Biochemist: The target is an MmyB-like transcription regulator ligand binding domain-containing protein. Where is the binding site?

Structural biologist: Mainly along a helix near its C-terminus and a neighbouring loop. All structures here are computed, and every verdict on binding comes from a prediction of the interface, not a measurement.

Biochemist: Here is the target sequence: MQRHANAPGTVSHVPQALRQPPKDFERRLLSRNGRGDILAANHLGRALFSPVYADPVRPPNNARFVFLSPHATEFFRHWDEVANDTVAMLRAEAGRDLYDRRLTDLIGELSTRSEEFRRRWAAHNVRMHTTGVKLLHHPVVGDLDLPFETFPLPDSPSQFLLTYTAEPDSPSQDALNLLASWAATNDDTERSAPANDSQSADSSETPD

And the starting 74-residue minibinder: SRFEWVEKILDRILEEAKKSENKKKGLEKFEEVIVNYGKDQSDEDKEGLIKFLEKRGLPGLAAKALRKLKEAEE

How do they meet?

Structural biologist: The binder's first helix lays Ile9, Arg12 and Ile13 against the target's loop and helix, while its second adds Lys29, Val33 and Tyr37 along that target helix. This design is our baseline until a variant beats it. Replacements are always in the binder.

Biochemist: The first round puts glutamate in place of Lys29, aspartate in place of Tyr37 and histidine in place of Asp40. What happens?

Structural biologist: Predicted affinity falls sharply, and no reliable pose emerges. In the baseline, Tyr37 hydrogen-bonds to target Asp174 and rests against target Asn177 and Leu178. Aspartate would plausibly lose that packing and repel the target's carboxylate, though its effect isn't isolated.

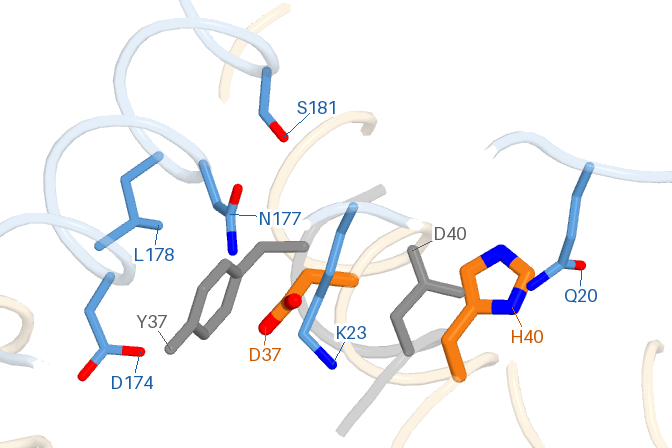
Aspartate in place of Tyr37 and histidine in place of Asp40 near target Lys23 and Asp174, with old side chains gray, new ones orange and target residues blue. Dashes in these pictures mark polar contacts in a single prediction; the text follows the consensus of the predictions, so the two can differ.

Biochemist: And arginine in place of Glu21, with proline in place of Lys29?

Structural biologist: That comes out far behind in the prediction, without a trustworthy pose. Glu21 has no lasting target contact, whereas Lys29 lies against target Thr185. Proline may distort the binder's second helix.

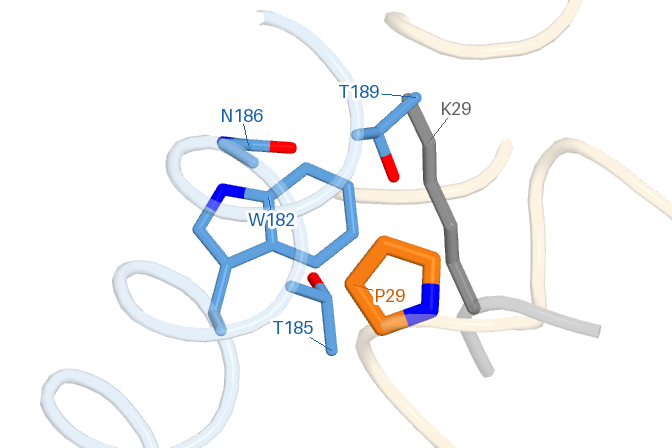
Proline in place of Lys29, near target Trp182 and Thr185.

Biochemist: What about tyrosine in place of Arg2 and alanine in place of Tyr37?

Structural biologist: The pair is expected to hurt badly, and the pose is uncertain. Both original residues engage target Asp174, Arg2 through a salt bridge, so an anchor is probably lost.

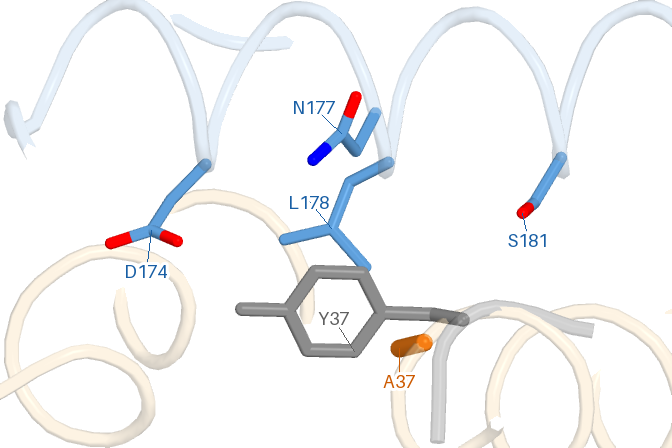
Alanine in place of Tyr37, near target Asp174 and Leu178.

Biochemist: Tryptophan in place of Ile13 and asparagine in place of Lys19?

Structural biologist: Predicted affinity decreases greatly. Ile13 nestles among target Val141, Leu178 and Trp182; tryptophan reaches target Ala47 and Ser50 in a shifted pose. Binder Glu16 leaves target Trp182, and binder Tyr37 loses its hydrogen bond. With position 19 off the interface, the ring's bulk is the likely problem.

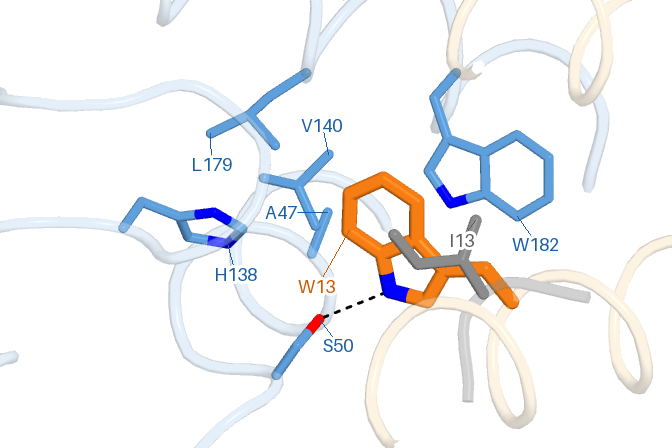
Tryptophan in place of Ile13, near target Ala47, Ser50 and Trp182.

Biochemist: How about valine in place of Ile9 and aspartate in place of Glu32?

Structural biologist: This comes out ahead in the prediction and becomes the baseline. The pose shifts, with Val9 keeping target Val141 and Leu178 but losing target Ala175, and Asp32 only grazing target Thr185. Shorter side chains may let the helices settle better, but the contacts offer no clear explanation.

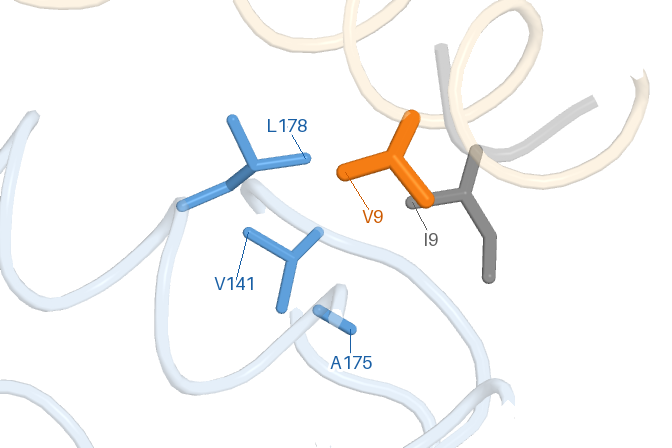
Valine in place of Ile9, near target Val141, Ala175 and Leu178.

Biochemist: Next, valine in place of Arg12 and glutamate in place of Lys29?

Structural biologist: They are predicted to be strongly deleterious, leaving no dependable pose. Arg12 hydrogen-bonds to the backbone of target His138, Pro139 and Val140, which valine's side chain cannot do. The charge reversal at 29 may contribute.

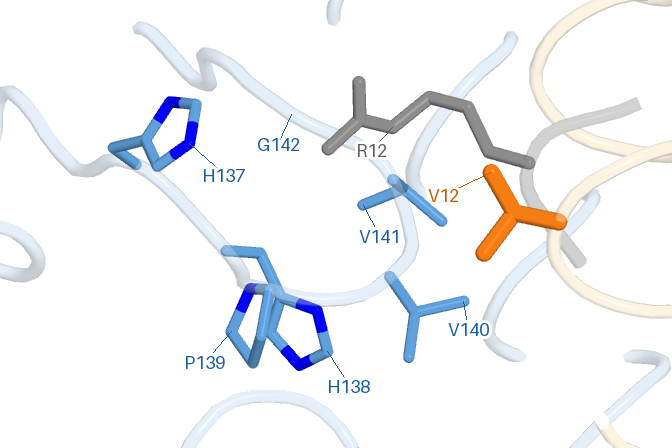
Valine in place of Arg12, near target His138, Pro139 and Val140.

Biochemist: Arginine in place of Glu16, proline in place of Asp32 and arginine in place of Tyr37?

Structural biologist: Predicted affinity falls steeply, and the binder can't be placed with confidence. Proline could disrupt the second helix, while the arginines may suit the largely nonpolar surface poorly: target Val140 and Trp182 beside position 16, and target Leu178 beside 37.

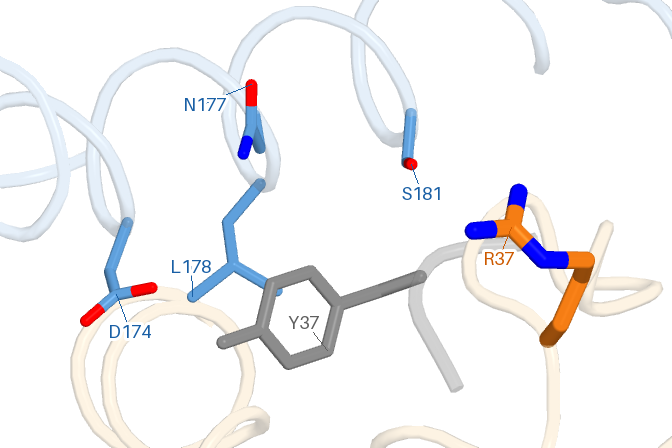
Arginine in place of Tyr37, near target Asp174 and Leu178.

Biochemist: What of phenylalanine in place of Arg2, isoleucine in place of Arg12 and aspartate in place of Glu16?

Structural biologist: These are expected to hurt greatly, with no convincing pose. Nonpolar side chains can supply neither Arg2's salt bridge nor Arg12's hydrogen bonds, a likely cause, though the shorter acid at 16 could share the blame.

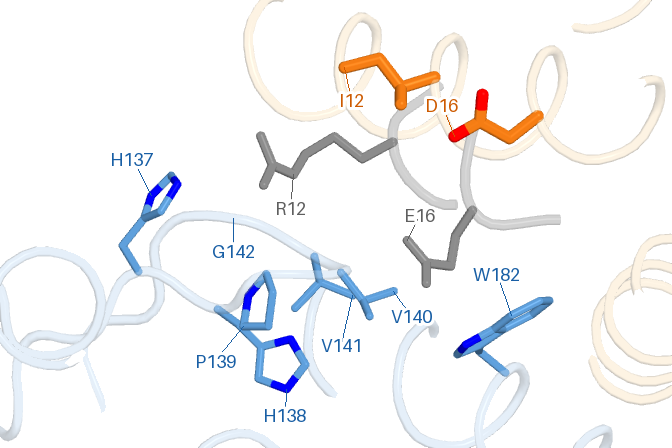
Isoleucine in place of Arg12 and aspartate in place of Glu16, near target Pro139, Val140 and Trp182.

Biochemist: This round has methionine in place of Arg12, arginine in place of Lys29 and leucine in place of Asn36.

Structural biologist: It comes out far behind in the prediction. The binder adopts a different pose, with Met12 against target Pro22 and Phe25, Arg29 paired with target Asp155, and Leu36 on target Pro152. Losing Arg12's hold on the loop may let it wander.

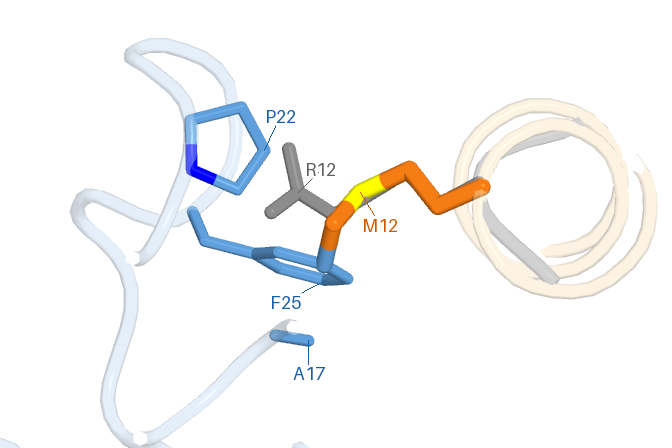
Methionine in place of Arg12, near target Ala17, Pro22 and Phe25.

Biochemist: And asparagine in place of Trp5, with threonine in place of Val33?

Structural biologist: Predicted affinity rises, so both join the baseline. Position 5 still meets target Pro171, and 33 still meets target Ser181 and Trp182, while binder Tyr37 loses its hydrogen bond. Those contacts don't account for the gain.

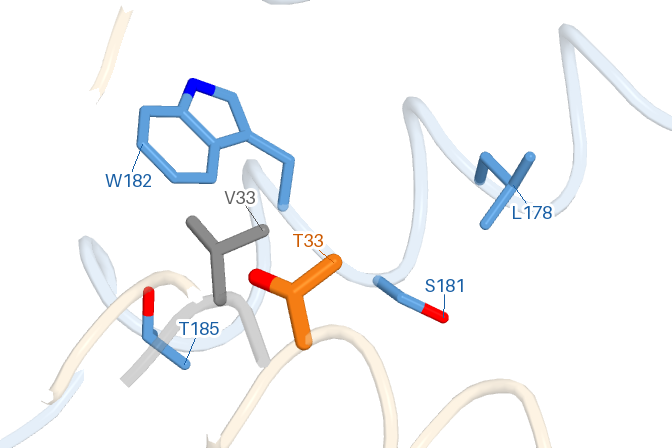
Threonine in place of Val33, near target Ser181 and Trp182.

Biochemist: Tyrosine in place of Lys29, methionine in place of Phe30 and tryptophan in place of Asp40?

Structural biologist: The set is predicted to be deleterious. Lys29 now lies along target Trp182, Thr185 and Asn186, hydrogen-bonding to the last. Tyrosine loses that bond and the threonine contact, which may be the cost. Met30 also gives up a faint touch on target Trp182, and position 40 stays clear.

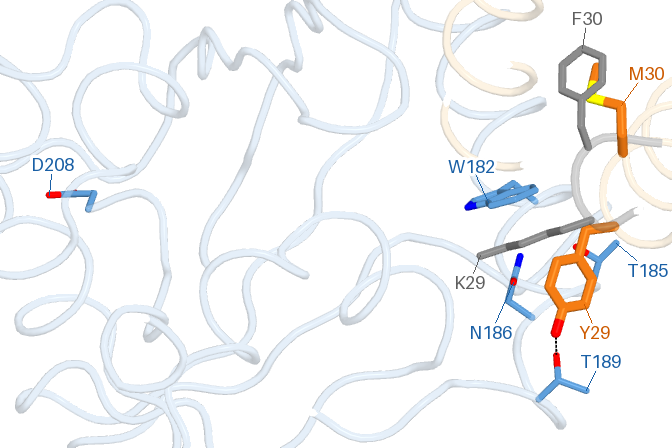
Tyrosine in place of Lys29 and methionine in place of Phe30, near target Trp182 and Asn186.

Biochemist: Then methionine in place of Phe3, isoleucine in place of Thr33 and lysine in place of Asn36?

Structural biologist: Together they are predicted to be neutral. Ile33 adds target Thr185 and Lys36 forms a salt bridge with target Asp188, but binder Ile13 trades target Val141, Leu178 and Trp182 for Val140. Gains and losses may cancel. Position 3 is off the interface.

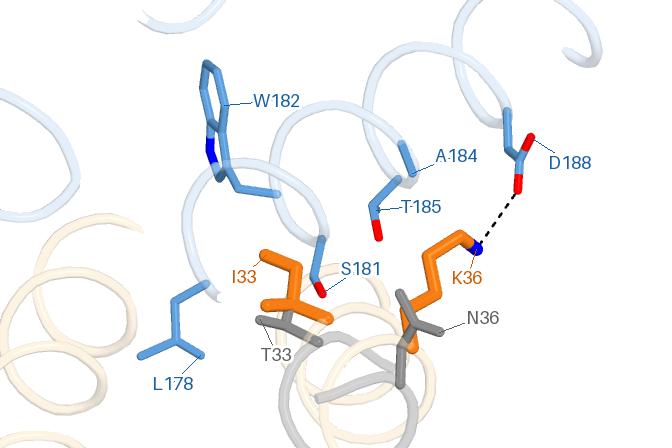
Isoleucine in place of Thr33 and lysine in place of Asn36, near target Thr185 and Asp188.

Biochemist: How do valine in place of Ala17 and asparagine in place of Asp40 fare?

Structural biologist: Predicted affinity decreases. Val17 still touches target Trp182, but binder Glu16 loses target Val140 and Trp182, and binder Ile13 swaps target Leu178 for Val140. Since position 40 makes no lasting contact, I suspect valine crowds its neighbours.

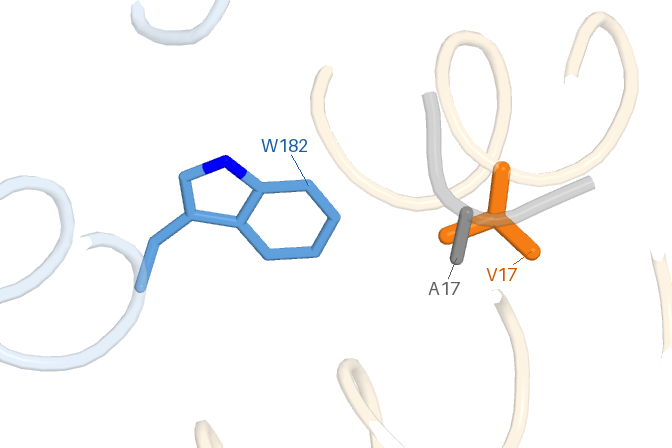
Valine in place of Ala17, near target Trp182.

Biochemist: Glutamate in place of Arg12, aspartate in place of Glu21 and methionine in place of Lys25?

Structural biologist: Predicted affinity falls a long way, and no credible pose remains. Of the three, only Arg12 steadily touches the target, at its Val141 and Gly142. A negative charge probably sits poorly beside that loop's backbone carbonyls.

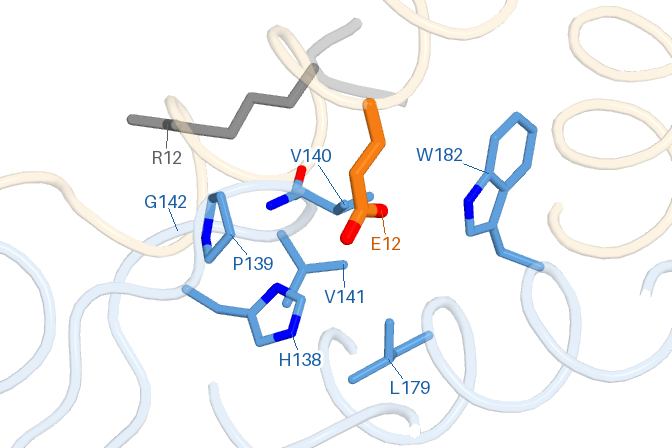
Glutamate in place of Arg12, near target Pro139, Val141 and Gly142.

Biochemist: What about tyrosine in place of Arg2 and glutamine in place of Glu16?

Structural biologist: That comes out behind in the prediction. Tyr2 stays against target Asp174 but lacks arginine's charge and its current hydrogen bond to the backbone of target Asp169. Gln16 leaves target Val140 and only brushes target Pro139 and Trp182. Either loss could matter.

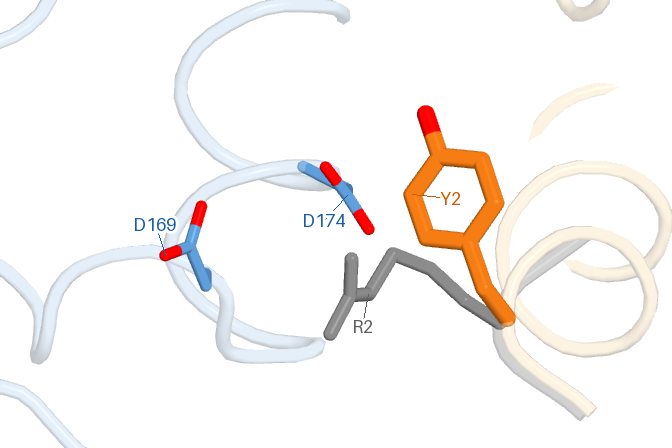
Tyrosine in place of Arg2, near target Asp169 and Asp174.

Biochemist: Methionine in place of Leu10 and leucine in place of Lys25?

Structural biologist: Predicted affinity is about unchanged. Methionine covers target Leu178 as leucine does, apparently an even hydrophobic exchange, and position 25 stays away from the target. Neither is kept.

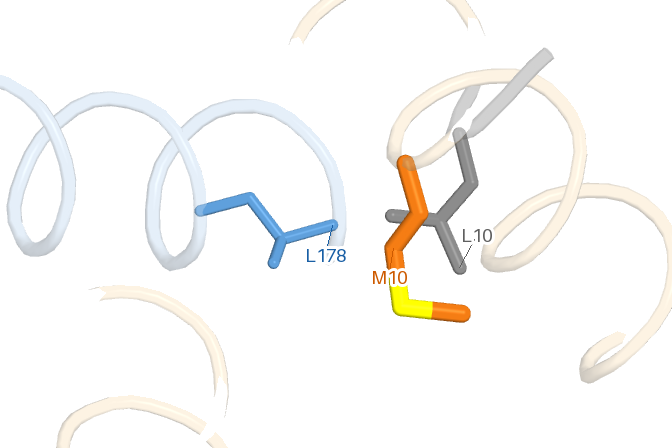
Methionine in place of Leu10, near target Leu178.

Biochemist: And asparagine in place of Lys29, with tryptophan in place of Tyr37?

Structural biologist: They come out about level in the prediction, so the baseline stands. Asn29 preserves the hydrogen bond to target Asn186, and Trp37 the packing against target Asn177 and Leu178. Each seems to do its predecessor's job.

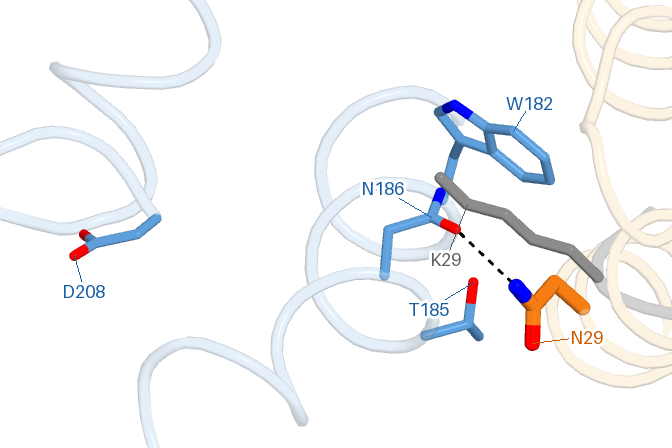
Asparagine in place of Lys29, near target Trp182 and Asn186.

Biochemist: What about isoleucine in place of Glu16, aspartate in place of Asn36 and lysine in place of Leu66?

Structural biologist: These are expected to help, and all are kept. Where Asn36 simply rests on target Ser181, Asp36 hydrogen-bonds to it and forms a salt bridge with target Lys23. Ile16 leaves target Trp182 but gives target Val140 a nonpolar partner, and binder Tyr37 regains its bond to target Asp174. Lys66 is off the interface, so the other two are likelier contributors, though neither is isolated.

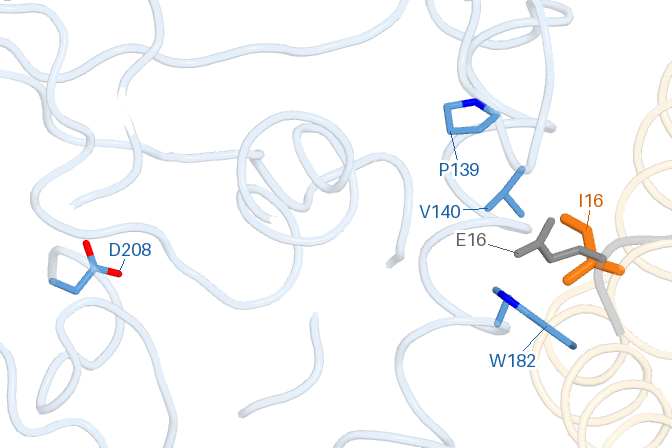
Isoleucine in place of Glu16, near target Val140 and Trp182.

Biochemist: Which design is best overall?

Structural biologist: That one, far ahead of the start in the prediction. It carries the new Asn5, Val9, Ile16, Asp32, Thr33, Asp36 and Lys66, and its interface is confidently modelled.

Its sequence is: SRFENVEKVLDRILEIAKKSENKKKGLEKFEDTIVDYGKDQSDEDKEGLIKFLEKRGLPGLAAKAKRKLKEAEE

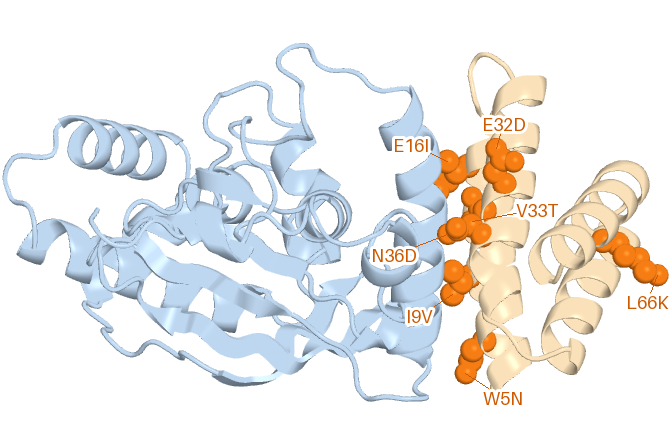
The final complex, with the target pale blue, the binder pale orange and side chains that differ from the start as orange spheres.

Biochemist: So what does this target want from a binder?

Structural biologist: Replacements come in groups, so single positions are inferences. On the binder's first helix, the predictions favor arginine at 12 for the target loop's backbone, and at 2 for target Asp174. They favor moderately sized aliphatic side chains at 9, 10, 13 and 16, covering target Val140, Val141, Leu178 and Trp182.

On the second helix, they favor a hydrogen-bond donor at 29 for target Asn186, a compact residue such as threonine at 33 against target Ser181 and Trp182, aspartate at 36 for target Lys23, and an aromatic ring at 37 against target Asn177 and Leu178. They disfavor losing Arg12, adding bulk at 13 or 17, placing acids at 29 or 37, and putting proline in the second helix.